Engineer: A phenylalanine sits amid acidic side chains on a helix of our target, a Flavobacterium histidine kinase.

The target sequence is MTNLTIFYTDDDEDDLSFFEDAVESLPEKIQLKTYNGGDKLLVAIYNPPPTPHVVFLDLNMPGKNGFDVLTELRNSEKKDIPVIIFSTSNEPGIIEKCRLLGANLFITKPVLMKDIVKSIEHALRINWKEFVPDTKNFVYKS

The starting minibinder, of 72 residues, is RRLRIDDPRDRERLVRAVRRFARVAAAQGMSPEEAEELLQEYLAERFGDVEFDLRDNPALRQFVAEYRRLRQ

Folding the sequences together gives this model.
Amino acid sequence: MTNLTIFYTDDDEDDLSFFEDAVESLPEKIQLKTYNGGDKLLVAIYNPPPTPHVVFLDLNMPGKNGFDVLTELRNSEKKDIPVIIFSTSNEPGIIEKCRLLGANLFITKPVLMKDIVKSIEHALRINWKEFVPDTKNFVYKS
Amino acid sequence: RRLRIDDPRDRERLVRAVRRFARVAAAQGMSPEEAEELLQEYLAERFGDVEFDLRDNPALRQFVAEYRRLRQ
Repeated sequence: MTNLTIFYTDDDEDDLSFFEDAVESLPEKIQLKTYNGGDKLLVAIYNPPPTPHVVFLDLNMPGKNGFDVLTELRNSEKKDIPVIIFSTSNEPGIIEKCRLLGANLFITKPVLMKDIVKSIEHALRINWKEFVPDTKNFVYKS
Repeated sequence: RRLRIDDPRDRERLVRAVRRFARVAAAQGMSPEEAEELLQEYLAERFGDVEFDLRDNPALRQFVAEYRRLRQ
């Protein structure tokens, strides 16, 4: 009934599979949908059901990259969907760009699955309606 | 355990997993020694308890070669 739905988009099949394994290890009932490109993510967002409770979005994808997706979402009727950037980058300029474009949280991809699990658990505890990103709370490090 | 090292598809899964590990570890600035120690834990999480021998494990050989290249 109150299953949480997560969308995750990444062009790297190993990252998609690793994230899927992390979600399967969680005790919560989560509906996970994965997409291997930004266009496919956007089609899914614009054609519910399901509607994601939160989106994990990789930055570096061919074609429509994570910045393009974020920008389009924030200029659409789906502008309020929570978006977590999930990226190997830890460059401050990239992080700040994501914050200014309207991402809700930035997570540098952890190496180990246990840390991906912690990151998902953190995201599930956030009340996105009350969460206001600032320079102190925008980056999560597991 | 789902990984069968004698299966070509499972060997390819292992190679891709090691490549991901190398990219993430390098992005975090890990020394080669730190990365090698963590690699075993990473592979165990991903594929279960699999015994690896550097002489007989192309994924570990590829990791060492690729990681040294990235550090130069």

Analyst: Every structure and outcome we discuss is computed, not measured.

Engineer: Does Glu45Ile, in the binder's second helix, gain or lose affinity?

Analyst: It gains predicted affinity and becomes the baseline. Glu45 lies against target Leu112 and Met113 and hydrogen-bonds to the backbone of Met113 and Lys114, whereas Ile45 has no lasting contact. Elsewhere, binder Arg13 gains salt bridges to target Asp21 and Glu24, and binder Arg16 meets Ser17. These may outweigh two other losses: binder Glu41's bridge to Lys114 and binder Arg46's contact with Phe18.

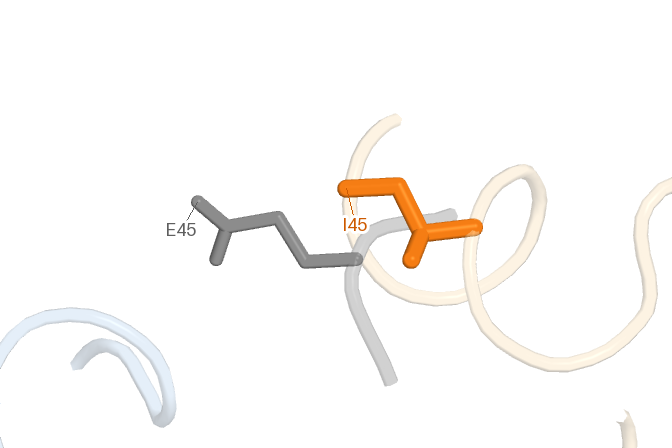
Glu45Ile with the old binder laid onto the new pose, old side chain gray and new orange; target residues, otherwise blue, are too distant to appear. The close-ups each come from a single predicted structure, whose polar contacts are dashed; some don't hold up in repeat predictions, and the text doesn't count them.

Engineer: With Arg16His and Arg20Ser in the first helix, how would the binder fare?

Analyst: Far worse than the baseline, by prediction. Arg16 pairs with target Asp14, while Arg20 pairs with Asp15, rests on Phe18 and hydrogen-bonds to the backbone of Pro110 and Val111. The variant has no reliable placement, plausibly because both charges go.

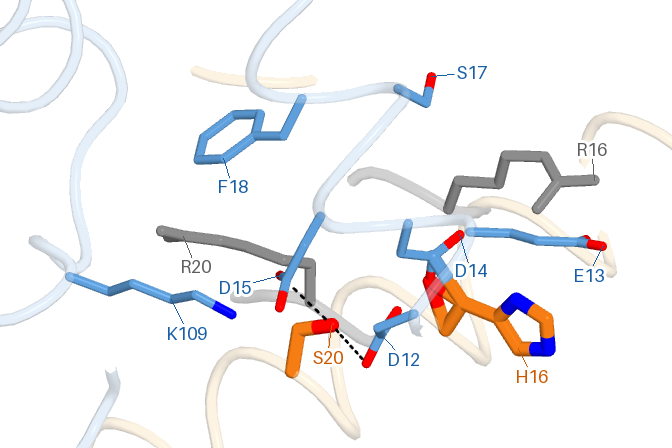
Arg16His and Arg20Ser near target Asp14, Asp15 and Phe18.

Engineer: Is the Glu41Asp variant a poorer binder?

Analyst: Yes, it is predicted to be poorer, and its position is uncertain. This second-helix glutamate has no stable target contact in the baseline, so contacts don't explain why shortening it hurts.

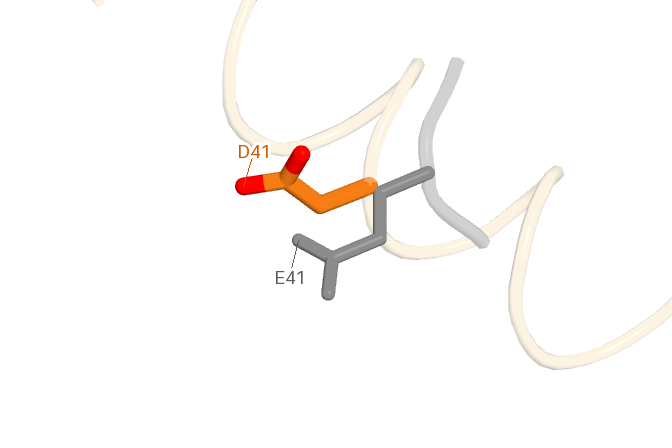
Glu41Asp, with no target residue near enough to draw.

Engineer: After Arg13Asn and Arg23Tyr, does it bind more or less avidly?

Analyst: Much less avidly, as modelled. On the first helix, Arg13 bridges to target Asp21 and Glu24, and Arg23 to Asp12 and Asp15. Neutral replacements cannot keep those salt bridges, which may be why no convincing complex emerges.

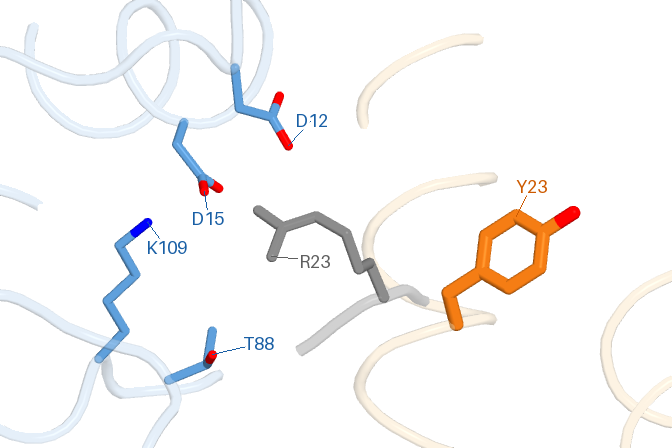
Arg23Tyr near target Asp12 and Asp15.

Engineer: Does Arg20Gln alone gain or lose affinity?

Analyst: It loses a great deal of predicted affinity, leaving the docking unresolved. Glutamine can hydrogen-bond, but probably lacks the charge and reach to link target Asp15 with the Pro110 and Val111 backbone.

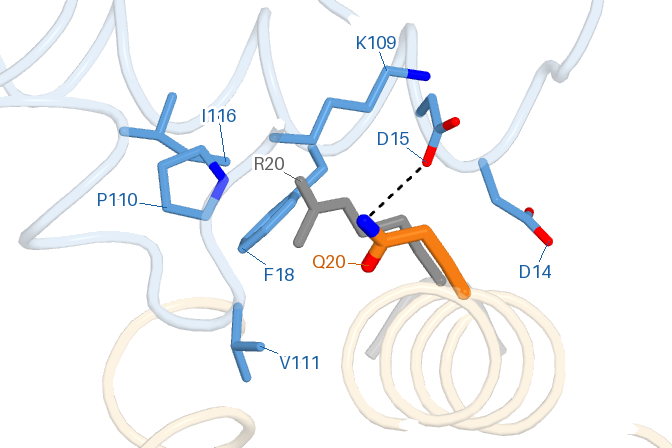
Arg20Gln near target Asp15, Phe18, Pro110 and Val111.

Engineer: How would Val24Ile fare?

Analyst: The prediction is far worse than the baseline. Val24, in the first helix, rests against target Val111. Isoleucine adds just one carbon, yet the variant has no dependable placement. The contacts offer no clear reason.

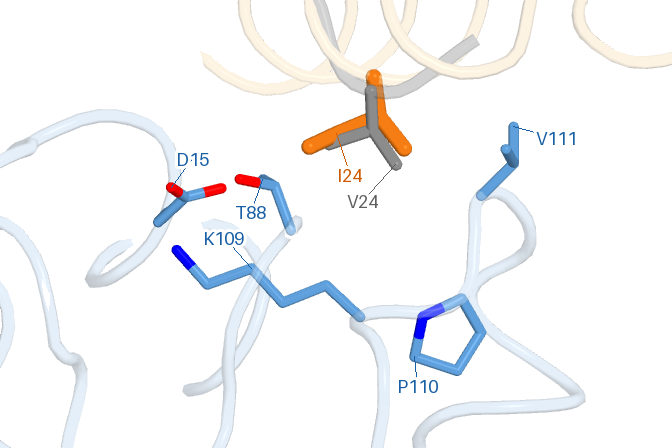
Val24Ile near target Lys109, Pro110 and Val111.

Engineer: Do Arg13Gln and Ala27Phe make a poorer binder?

Analyst: Yes, a far poorer one is expected, with no settled arrangement. Gln13 lacks the charge that pairs with target Asp21 and Glu24, while Phe27 adds bulk at a first-helix position without a steady partner. Either could be responsible.

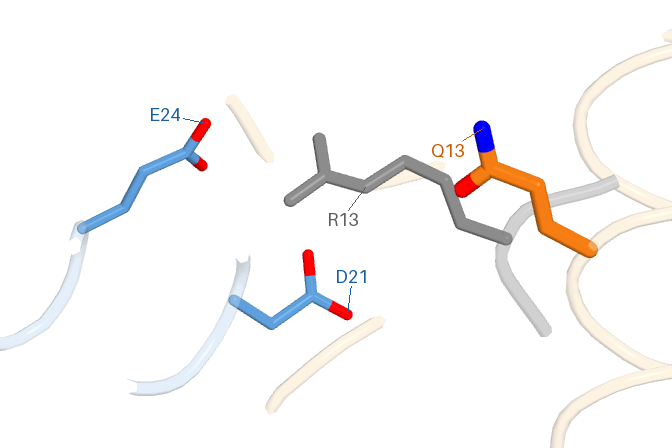
Arg13Gln near target Asp21 and Glu24.

Engineer: After Arg19Glu and Phe21Trp, both in the first helix, is binding more or less avid?

Analyst: Much less avid in the prediction. Arg19 pairs with target Asp14, which glutamate would probably repel. Binder Phe21 only grazes target Val111, and tryptophan is larger still. The new contacts are uncertain, and this round cannot separate the two effects.

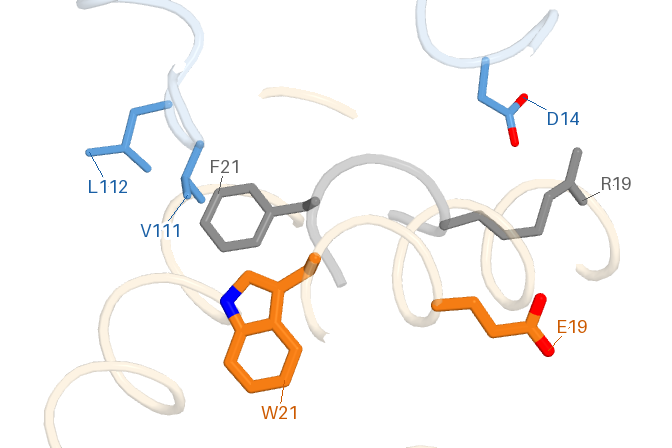
Arg19Glu and Phe21Trp near target Asp14, Val111 and Leu112.

Engineer: Do Arg19Lys and Tyr42Arg bring a gain or a loss?

Analyst: A large loss of computed affinity, with no trustworthy geometry. Lysine keeps the charge suited to target Asp14. Tyr42, on the second helix, lies against target Phe18 and Met113, a nonpolar surface that may suit arginine poorly, though neither mutation is isolated.

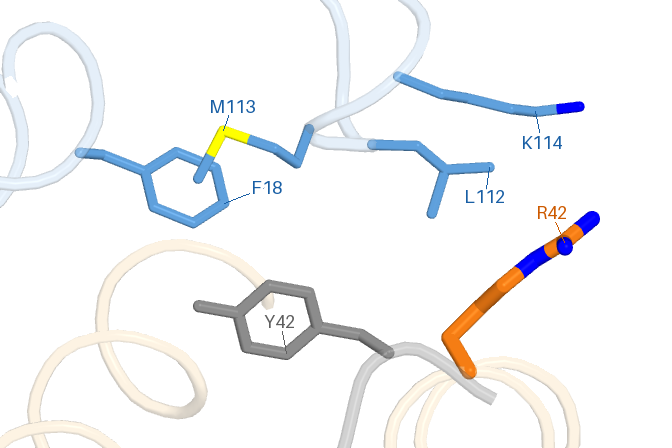
Tyr42Arg near target Phe18 and Met113.

Engineer: Were the binder to carry Val24Gln, how would it fare?

Analyst: Far worse than the baseline, as modelled. A polar amide replaces valine's nonpolar contact with target Val111, probably a poor match, and the binder cannot be placed reliably.

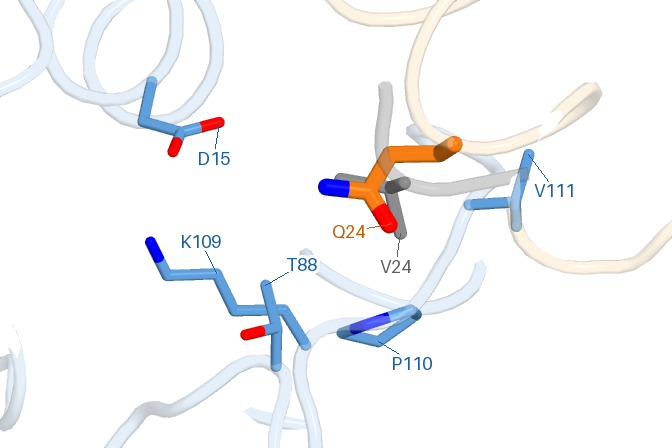
Val24Gln near target Pro110 and Val111.

Engineer: Is the binder poorer with Arg13Trp and Arg23Lys?

Analyst: Yes, far poorer by prediction, with its orientation in doubt. Tryptophan cannot form salt bridges with target Asp21 and Glu24. Lysine stays positive but may not span Asp12 and Asp15 as arginine's broad tip does.

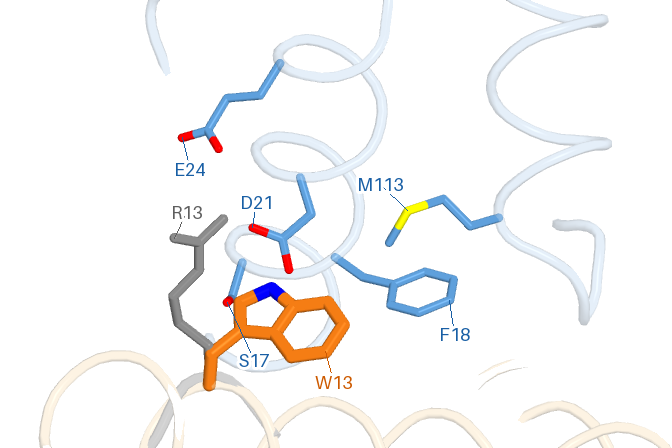
Arg13Trp laid onto the earlier design's pose, near target Asp21 and Glu24.

Engineer: After Phe21Trp with Arg23Tyr, more avid or less?

Analyst: Much less, the predictions suggest, and no clear complex emerges. The pair enlarges a ring that only brushes target Val111 and removes the charge facing Asp12 and Asp15. Each mutation has now appeared in two losing pairs, never alone.

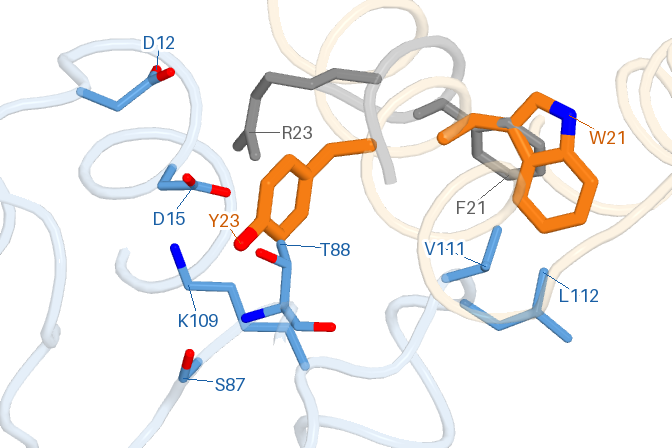
Phe21Trp and Arg23Tyr laid onto the earlier design's pose, near target Asp12, Asp15 and Val111.

Engineer: Do Phe21Ile and Leu38Ala gain or lose affinity?

Analyst: They gain a great deal of predicted affinity, and both join Ile45 in the baseline. Where Phe21 skims target Val111, Ile21 settles against Phe18. On the second helix, Leu38's packing against target Leu112 gives way to Ala38's light touch on Val111 and Leu112. Binder Met30 now meets Val111, and binder Glu41 meets Lys114. Smaller side chains may let the helices seat better, but neither mutation can take sole credit.

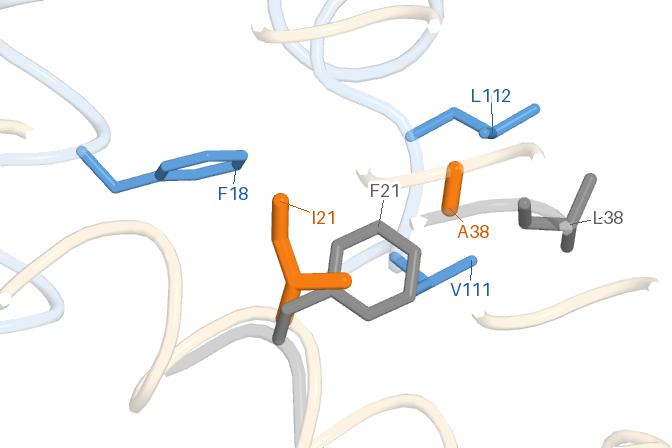
Phe21Ile and Leu38Ala near target Phe18, Val111 and Leu112.

Engineer: How would Ala25Ser with Asp49Gly fare?

Analyst: They are predicted on par with the baseline, which stays. First-helix Ala25 sits against target Val111, and serine touches it only faintly. Binder position 49, in a loop, has no lasting contact either way.

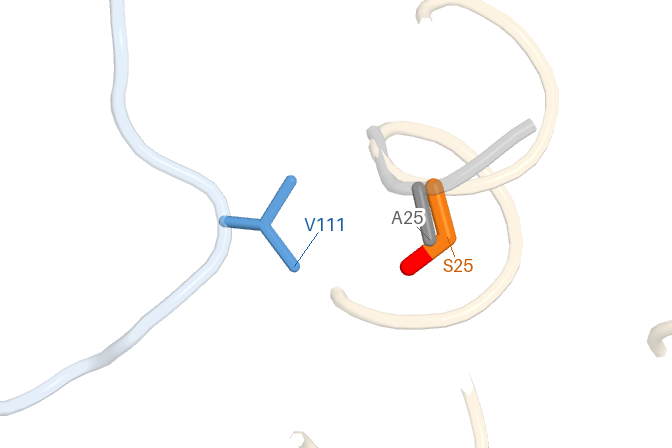
Ala25Ser beside target Val111.

Engineer: Is the Tyr42Leu variant a poorer binder?

Analyst: Yes, far poorer as computed. Tyr42 contacts target Phe18, Asp21 and Met113 and hydrogen-bonds to Asp21. Leucine keeps only Met113, and a new salt bridge from binder Glu41 to target Lys114 does not compensate. This partly polar, partly nonpolar patch seems to suit a ring with a hydroxyl.

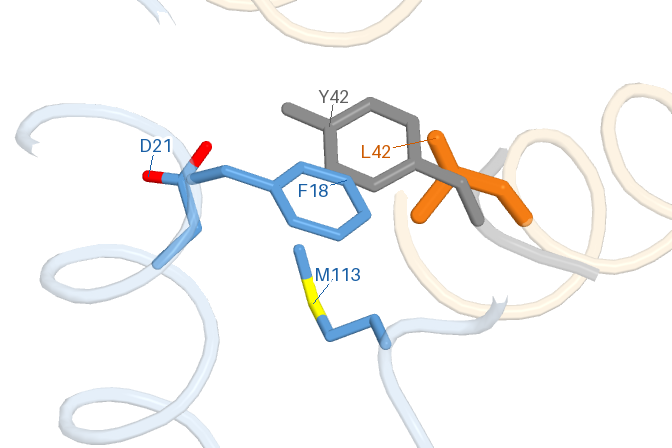
Tyr42Leu near target Phe18, Asp21 and Met113.

Engineer: After Val24Ile on this baseline, is binding more or less avid?

Analyst: Apparently neither; predicted binding looks unchanged, so valine stays. Both side chains rest on target Val111. The same mutation fares far worse on the earlier baseline, so tolerance seems to depend on the surrounding binder residues.

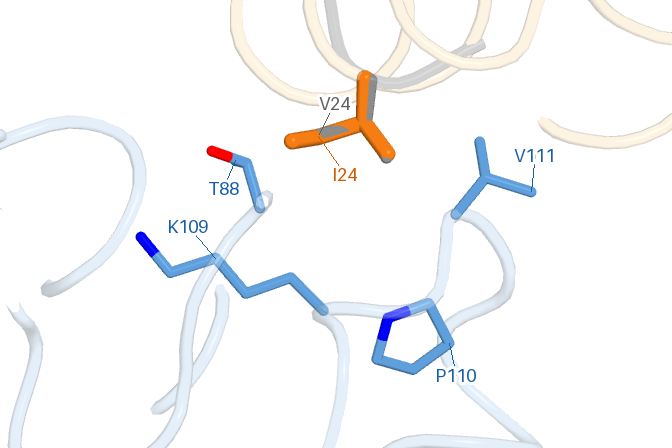
Val24Ile near target Thr88, Lys109, Pro110 and Val111.

Engineer: Does Val24Pro gain or lose affinity?

Analyst: It loses predicted affinity heavily. Valine's contact with target Val111 gives way to an uncertain placement. Proline lacks the backbone hydrogen that helices rely on, so it may distort the first helix.

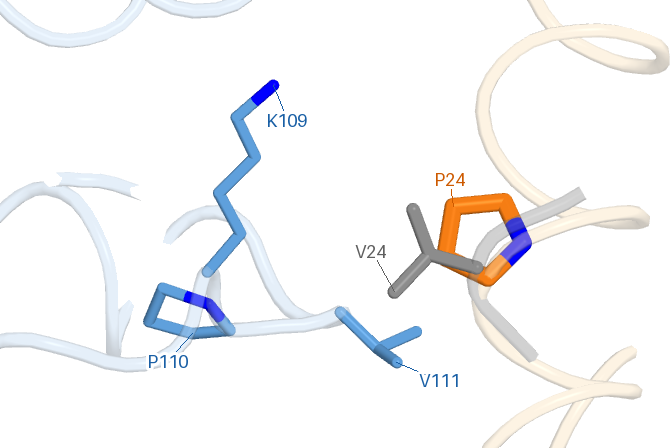
Val24Pro near target Lys109, Pro110 and Val111.

Engineer: Which design is best overall?

Analyst: The one carrying Phe21Ile, Leu38Ala and Glu45Ile. It is predicted to bind far better than the start, with a confidently modelled interface.

Its sequence is RRLRIDDPRDRERLVRAVRRIARVAAAQGMSPEEAEEALQEYLAIRFGDVEFDLRDNPALRQFVAEYRRLRQ

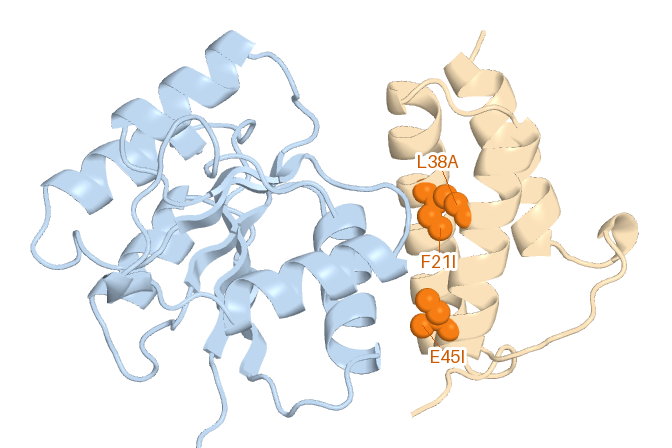
The final complex, target pale blue and binder pale orange, with the mutated side chains as orange spheres.

Engineer: What does this target want from a binder?

Analyst: The predictions favor arginines at binder positions 13, 16, 19, 20 and 23, facing target Asp12, Asp14, Asp15, Asp21 and Glu24. The case is clearest for Arg20, the only one changed alone, which also holds the target's loop backbone. Binder Arg46 adds bridges to Asp21 and Glu24.

Around target Phe18 and Met113, they favor binder Ile21, Ile45 and Tyr42, whose hydroxyl can reach Asp21, with Ile21 accompanied by a small Ala38. Target Val111 takes nonpolar contacts from binder Val24, Ala25 and Met30.

They argue against removing those positive charges, replacing binder Tyr42 with leucine, shortening Glu41, or putting glutamine or proline at position 24. Even a conservative change there needs judging in the design that will carry it.